The target is a bacteriophage HNH endonuclease: MTTEEVIEAIKTNKKYKIYKSREFRTLRLQVLKTFHYECQRCKESNKITPAVLVHHVQKVTKHPELAFEEFYIDKNGIKQRNLIPLCKECHEAIHHRYGFRPNQTKSEQNFINEERW

The starting antibody Fv, numbered sequentially along each chain, is: VH: EVQLQESGPSLVKPSQTLSLTCSVTGDSVTSLEWSWIRKFPGNKLEYMGYIDKYGPTAYHPSLKSRISITRDTSKNQYYLQLNSVTTEDTATYYCARQGFLYWGQGTSVTVSS VL: DIVLTQSPATLSVTPGDSVSLSCRASQSVKNYFHWYQQKSHESPRLLIKYVSQLISGIPSRFSGSGSGTDFTLSINSVETEDFGMYFCQQDYGRSYTFGGGTKLEIK

Co-folded model of the target and the binder:
């Protein structure tokens, strides 16, 4: 998929096309094999947990040009890993950091360029 | 200041294993990628491989069957092991940190009978 | 494996000449492309990172350009300290490679 196709998929609320694409499924398998299917966040806590997905460190909605990139260059000119193997629990924990309260309105703040991985 | 220093033998016999150490000060060997590079007598550079800050290694395809890069975080060192050496492995060996601003001084290794 | 082909292999010039060194990649490396200088018995010295970003402390007579597969290192008015080997290098993905080098020598 081109960057333009990724942008269109995001605009039309069809992000599943990115994750179901042959290009992404191939890249996901490659990354998982490189890390022996181990969740990297659990590994930092000396815990061995199977990884079941790969996480985009640079959000696809903000950085559609990085949707199929295993690496990116950070603001300090350092090459960083963009795709990190995680277990489901760790991936959900990352998403819960943004907090969601259905009946309350806050200033919309997104964590931009979350390089915690 | 980040400093890297190679150490190991200057002479190795064919069929033996070459083992080199890179000692790192001023940074952790888990902070970034840490690399081994060599320069052959004809002034050709070869990128041998690296160890990722997460632990996985990547090696030049021609070396994959005989190379191993490991690290010891307690000593803040990382290592090169090259098995079954031949005279074609005679080179100057460098360690380097990701970004390639910081290199060791290089260590000359001769493979000869 | 991404092959980097440097040309010319040797470039003989007089101090004050302006020169260009070429490097071609066998496939796109995007902007994951860098230039190094190596003088006799020294470690390689990074000159330019990410195609065109000059490293702090490197003289402004050095510049880089190109994209994707074709890259150029330019030296405006070569000085005697510039003679030596020049290498291109790519770090796109997991397999990093160097070019074969260009020797810049005095005519």

All structures and binding outcomes described here are computed predictions, and none has been measured.

## Variant 1: CDR-L2

Light Ile55Val leaves predicted binding essentially unchanged. Neither isoleucine nor the shorter valine keeps a contact with the target, so the lost methylene group probably matters little. The starting design remains the reference, the best design so far, on which each variant is built.

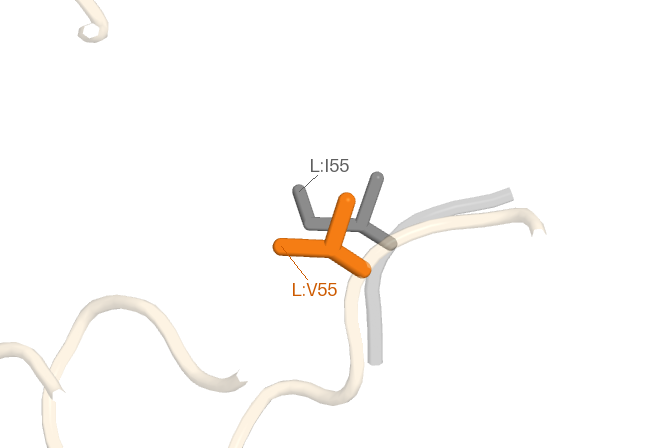
Light Ile55Val, with the old side chain gray and the new one orange; target residues, blue in the close-ups, are too distant to appear here. Only one of the repeated predictions is pictured each time, with dashes for its possible hydrogen bonds; the text follows the consensus of the predictions, so the two can differ.

## Variant 2: CDR-L1, CDR-L3 and framework

Together, light Tyr32Leu, Lys49Leu and Tyr92Asn are predicted to diminish binding greatly. In the reference, light Tyr32 lies against target Ile73 and Lys79, whereas light Lys49 and Tyr92 only graze the surface. Losing the Tyr32 ring is a plausible cause, but the variant gives no reliable complex in which to check.

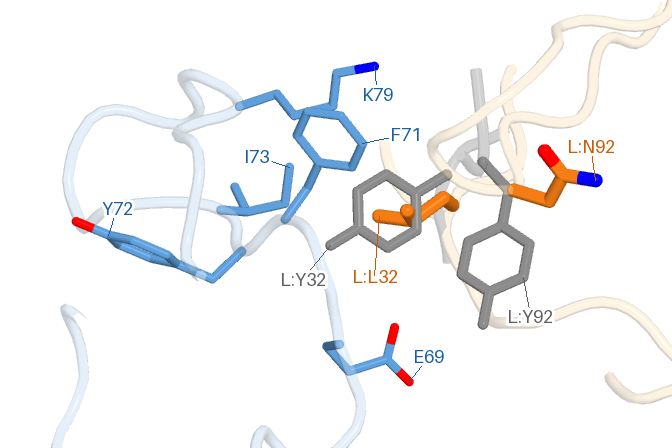
Light Tyr32Leu and Tyr92Asn, with target Glu69, Phe71, Tyr72, Ile73 and Lys79.

## Variant 3: CDR-H1 and CDR-L3

A variant with heavy Leu32Ile and light Tyr92Ala and Gly93Asp is predicted to bind far worse. The first two positions make only marginal contacts in the reference, but the backbone of light Gly93 hydrogen-bonds to target Lys79. Aspartate might crowd this close approach, although the variant's placement is too uncertain to tell.

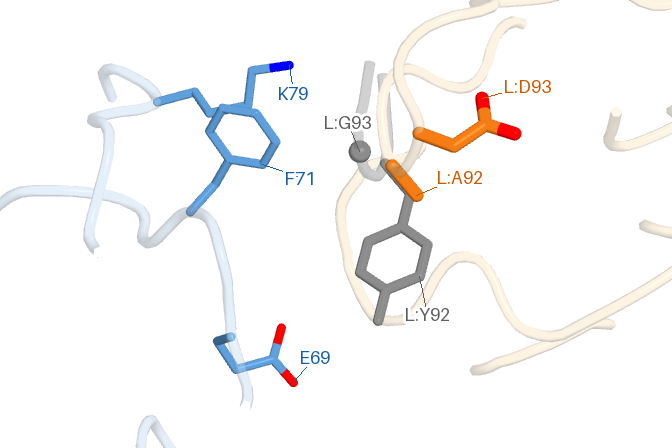
Light Tyr92Ala and Gly93Asp beside target Glu69, Phe71 and Lys79.

## Variant 4: CDR-L1 and CDR-L2

Light Lys30Arg, Phe33Leu and Val51Ala sharply diminish predicted binding, leaving no dependable pose. Light Lys30 forms a salt bridge with target Glu69, which arginine could in principle retain. The other two residues make no lasting target contact but may support the loops. The contacts alone do not explain the loss.

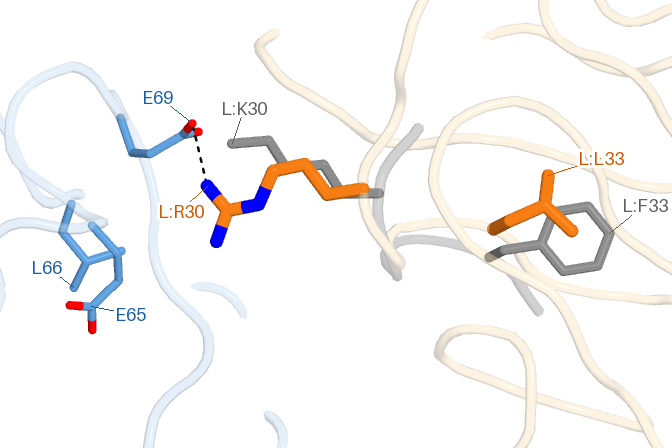
Light Lys30Arg and Phe33Leu, with target Glu65, Leu66 and Glu69.

## Variant 5: CDR-L3

With light Gly93Thr alone, the antibody is predicted to bind far worse and cannot be placed with confidence. Glycine has no side chain and can adopt backbone angles that other residues disfavor. A branched threonine probably clashes or reshapes the loop, disrupting the backbone hydrogen bond to target Lys79.

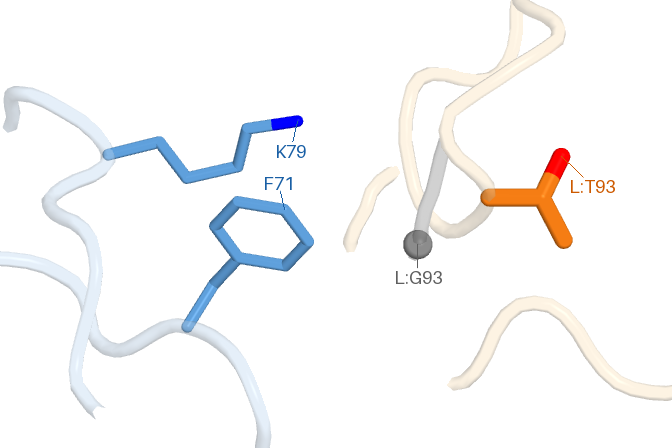
Light Gly93Thr near target Phe71 and Lys79.

## Variant 6: CDR-H3 and CDR-L3

Pairing heavy Gln98Thr with light Gly93Tyr is predicted to diminish binding severely. Both original residues hold target Lys79, with heavy Gln98 hydrogen-bonding to its backbone. Threonine may be too short for that bond and tyrosine too bulky to replace glycine. No credible complex emerges, and the two effects cannot be separated.

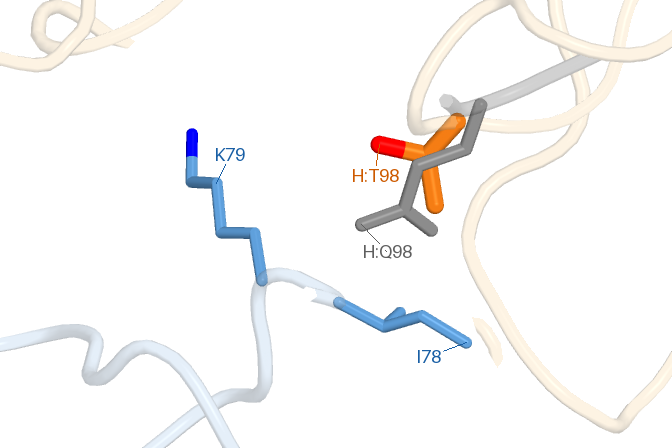
Heavy Gln98Thr beside target Ile78 and Lys79.

## Variant 7: CDR-H2 and CDR-L2

Heavy Tyr54Arg and light Tyr50Phe give a variant predicted to bind worse. Heavy Tyr54 rests against target Phe35, Arg81 and Ile84, whereas arginine instead forms a salt bridge with target Glu44. Light Phe50 still touches target Ile73 but, lacking a hydroxyl, loses the hydrogen bond to the backbone of target Gly77.

The antibody also shifts. It gains packing against target Trp117 and Ile78, while heavy Asp52, Lys53 and Pro56 lose their respective contacts with target Arg81, Gln80 and Thr34. The new interactions apparently do not repay these losses.

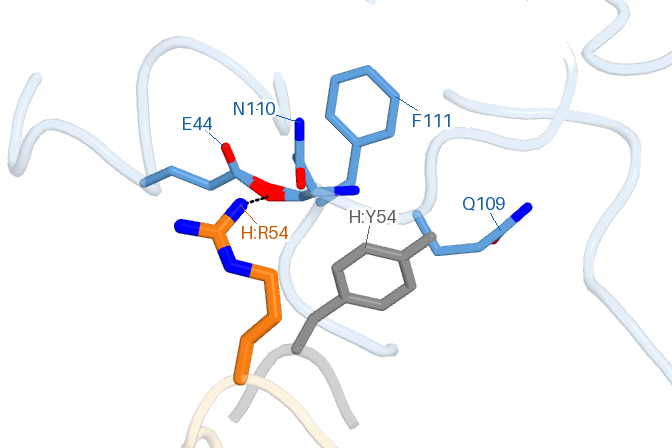
Heavy Tyr54Arg, with the old binder superimposed on the new pose, near target Glu44, Gln109, Asn110 and Phe111.

## Variant 8: CDR-H2

Heavy Tyr54Phe with heavy Ala58Tyr is predicted to boost binding. Phenylalanine keeps an aromatic ring against target Phe35 and Arg81. Where heavy Ala58 has no persistent contact, tyrosine reaches target Thr34 and hydrogen-bonds to target Arg81. Light Tyr92 also settles against target Glu69. The added reach is an attractive explanation, though neither substitution is tested alone. Both pass into the new reference.

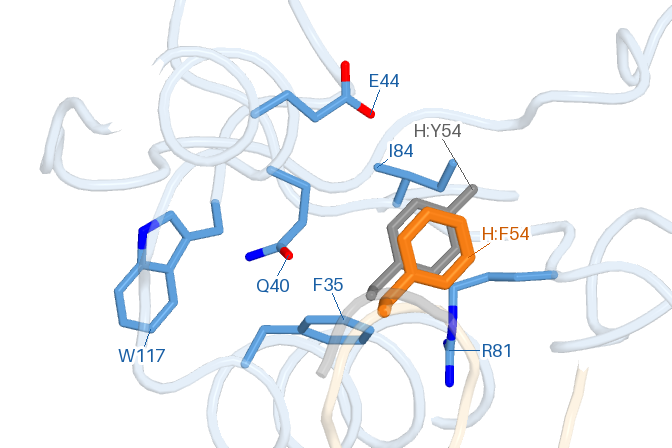
Heavy Tyr54Phe among target residues including Phe35, Arg81 and Ile84.

## Variant 9: CDR-H1, CDR-H3 and CDR-L3

Combining heavy Leu32Trp and Gln98Lys with light Tyr92Thr greatly diminishes predicted binding. The pose is unresolved, but each substitution has a possible cost. Tryptophan adds bulk near target Ile78, and lysine brings a like charge toward target Lys79. Threonine replaces a tyrosine that now both packs against and hydrogen-bonds to target Glu69.

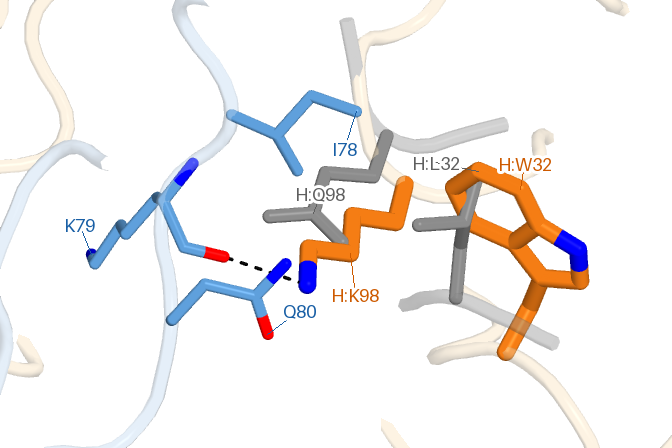
Heavy Gln98Lys and Leu32Trp, with target Ile78, Lys79 and Gln80.

## Variant 10: CDR-H1, CDR-H3 and CDR-L3

With heavy Val29Ile and Gln98Gly plus light Arg94Asn, the antibody is predicted to bind much worse. Heavy position 29 stays off the target, while heavy Gly98 gives up the bond to target Lys79. Light Asn94 still touches target Phe71, but loses target Thr34 and exchanges a salt bridge with target Glu70 for a hydrogen bond. Light Tyr32 and Tyr92 lose hydrogen bonds too, suggesting that the disturbance spreads.

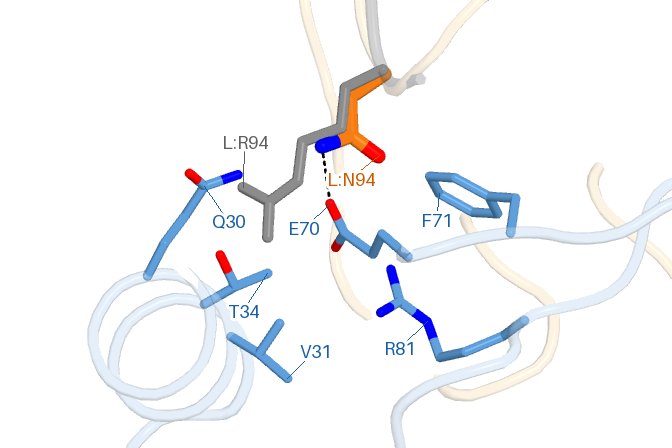
Light Arg94Asn among target residues including Thr34, Glu70 and Phe71.

## Variant 11: CDR-L3

Light Tyr96Asn is predicted to bind about as well as the reference and is not kept. The tyrosine hydrogen-bonds to target Lys79, while the shorter asparagine makes no sustained contact. That bond seems dispensable, perhaps because several other groups hold the same lysine.

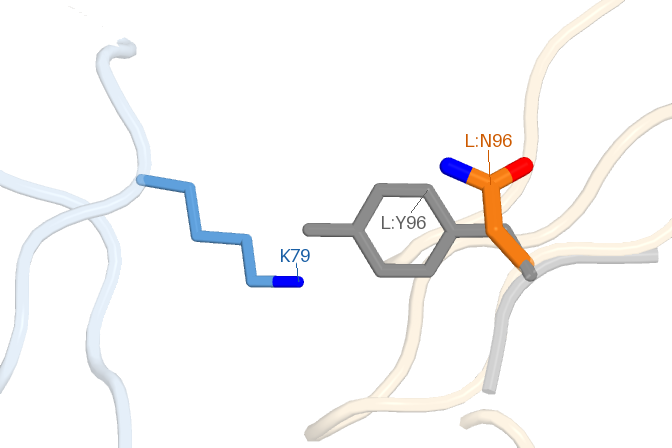
Light Tyr96Asn and target Lys79.

## Variant 12: CDR-L2 and CDR-L3

Light Tyr50Leu, Ile55Val and Tyr96Asn together are predicted to boost binding. Leucine retains the packing against target Ile73 and Gly77 without tyrosine's hydrogen bond, and heavy Phe54 gains a contact with target Phe111. Light Val55 and Asn96 do not engage the target.

Those two substitutions are each neutral in earlier variants, which suggests that leucine suits this small nonpolar patch, although a combined effect remains possible. All three enter the reference.

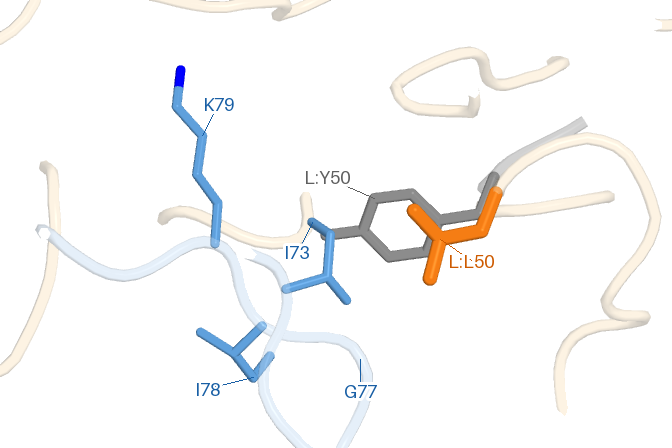
Light Tyr50Leu beside target Ile73, Gly77, Ile78 and Lys79.

## Variant 13: CDR-H3

With heavy Leu101Asp, the antibody is predicted to bind better, and this variant becomes the reference. Neither residue makes a stable target contact, so direct interactions do not explain the gain. An effect on the conformation of the loop's base is conceivable.

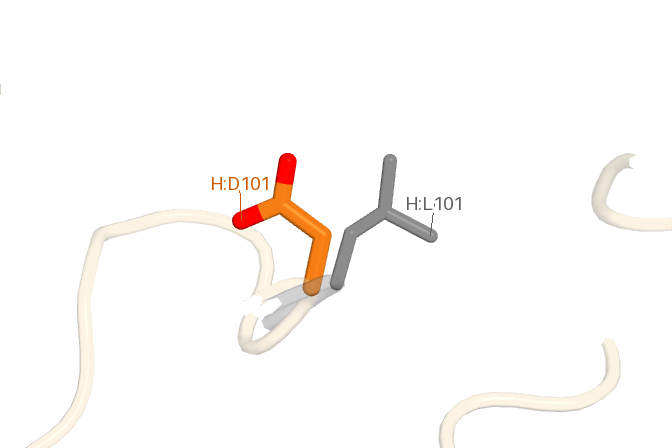
Heavy Leu101Asp, with no target residue near enough to draw.

## Variant 14: CDR-L3

Light Asp91Glu makes no appreciable difference to predicted binding and is not adopted. The hydrogen bond to target Lys79 comes from this residue's backbone and survives the exchange. The longer glutamate adds packing against that lysine, and light Tyr32 gains target Tyr72, so extra contacts need not bring a benefit.

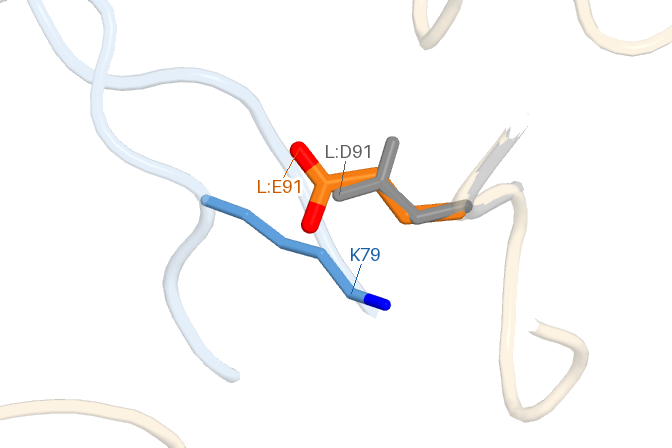
Light Asp91Glu next to target Lys79.

## Variant 15: CDR-H2, CDR-L1 and CDR-L3

Heavy Asp52Tyr with light Lys30Arg and Gly93Gln is predicted to diminish binding drastically. Tyrosine removes the negative charge that pairs with target Arg81, arginine alters the partner of target Glu69, and glutamine adds a side chain close to target Lys79. No trustworthy pose results, and any of the three could contribute.

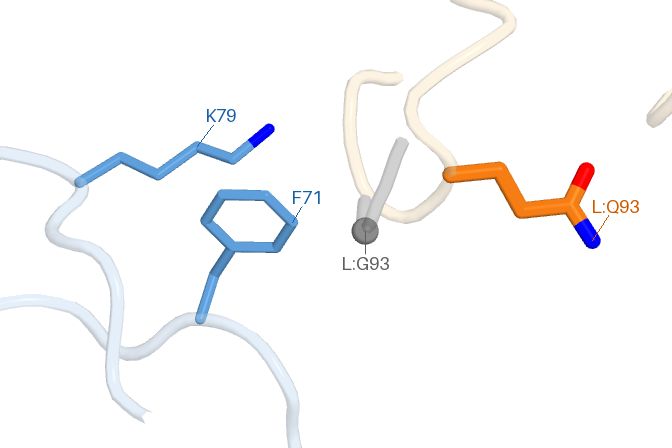
Light Gly93Gln, with the variant superimposed on the earlier design's pose, near target Phe71 and Lys79.

## Variant 16: CDR-H2 and CDR-L3

A variant carrying heavy Lys53Ser and Pro56Leu and light Arg94Thr is predicted to bind far worse, with no well-defined complex. In the reference, heavy Lys53 hydrogen-bonds to target Gln80, heavy Pro56 sits against target Thr34 and Phe35, and light Arg94 pairs with target Glu70. Serine and threonine probably lack the necessary reach, and leucine may loosen the loop.

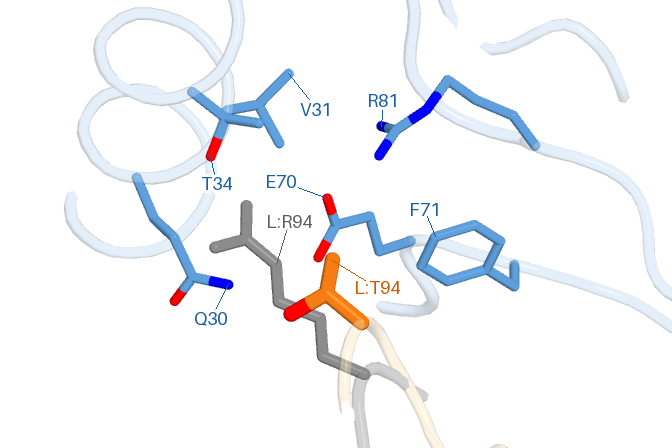
Light Arg94Thr among target residues including Thr34, Glu70 and Phe71.

## Variant 17: CDR-H2

Heavy Lys53Phe by itself is predicted to diminish binding greatly. Phenylalanine cannot reproduce the hydrogen bond to target Gln80 and finds no replacement contact. Light Arg94 also rearranges, losing its packing against target Thr34 and bonding to the backbone of target Gln30. Heavy position 53 appears to favor a flexible hydrogen-bond donor.

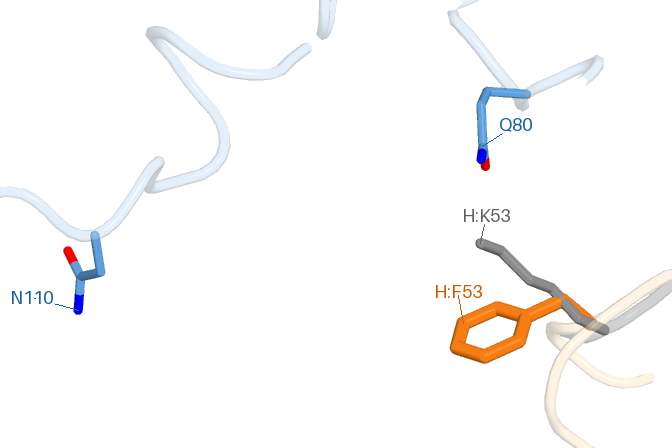
Heavy Lys53Phe near target Gln80 and Asn110.

## Variant 18: CDR-L2 and CDR-L3

Light Leu50Phe and Gly93Ala yield a variant predicted to bind much worse, with its orientation undetermined. Phenylalanine returns a ring to the patch at target Ile73 and Gly77, where the starting design accommodates tyrosine. Alanine's methyl group near target Lys79 is therefore the likelier cause, though its effect is not isolated.

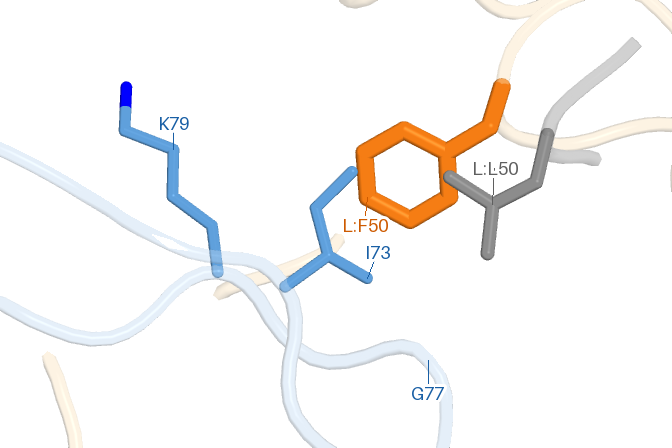
Light Leu50Phe beside target Ile73, Gly77 and Lys79.

## What the target favors

The best design overall is variant 13: VH: EVQLQESGPSLVKPSQTLSLTCSVTGDSVTSLEWSWIRKFPGNKLEYMGYIDKFGPTYYHPSLKSRISITRDTSKNQYYLQLNSVTTEDTATYYCARQGFDYWGQGTSVTVSS VL: DIVLTQSPATLSVTPGDSVSLSCRASQSVKNYFHWYQQKSHESPRLLIKLVSQLVSGIPSRFSGSGSGTDFTLSINSVETEDFGMYFCQQDYGRSNTFGGGTKLEIK

It carries heavy Tyr54Phe, Ala58Tyr and Leu101Asp with light Tyr50Leu, Ile55Val and Tyr96Asn. It is predicted to bind far better than the starting design, through a confidently modelled interface.

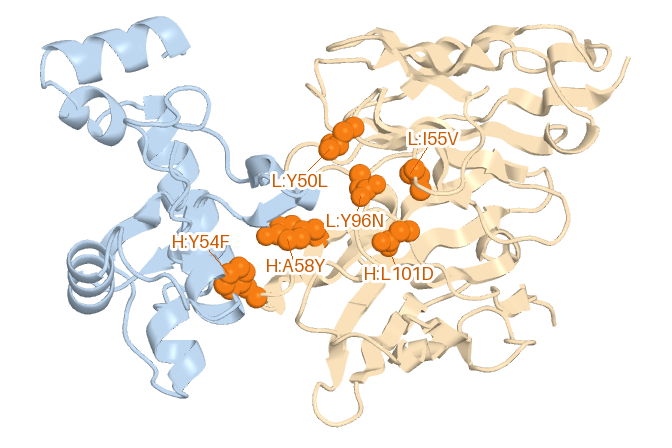
The final complex, with the target pale blue, the binder pale orange and the substituted side chains as orange spheres.

The predictions favor a binder that surrounds two basic target residues. Target Lys79 is held by the backbones of light Asp91 and Gly93, the polar heavy Gln98 and the ring of light Tyr32. Target Arg81 meets an acid at heavy position 52 and aromatic rings at 54 and 58, which join heavy Pro56 in covering target Thr34 and Phe35.

Around these, the favored design has positive side chains at light positions 30 and 94 for target Glu69 and Glu70, with light Tyr92 also engaging target Glu69. It supplies a long donor at heavy position 53 for target Gln80 and a nonpolar leucine at light position 50 for target Ile73. Aspartate is preferred to leucine at heavy position 101, despite lying off the interface.

The predictions argue most clearly against phenylalanine at heavy position 53 and against replacing light Gly93. Every variant lacking that glycine is predicted to bind far worse, although only threonine is tested alone. Combined substitutions also counsel caution in replacing heavy Gln98, shortening light Arg94 or trading the ring at heavy position 54 for a charge.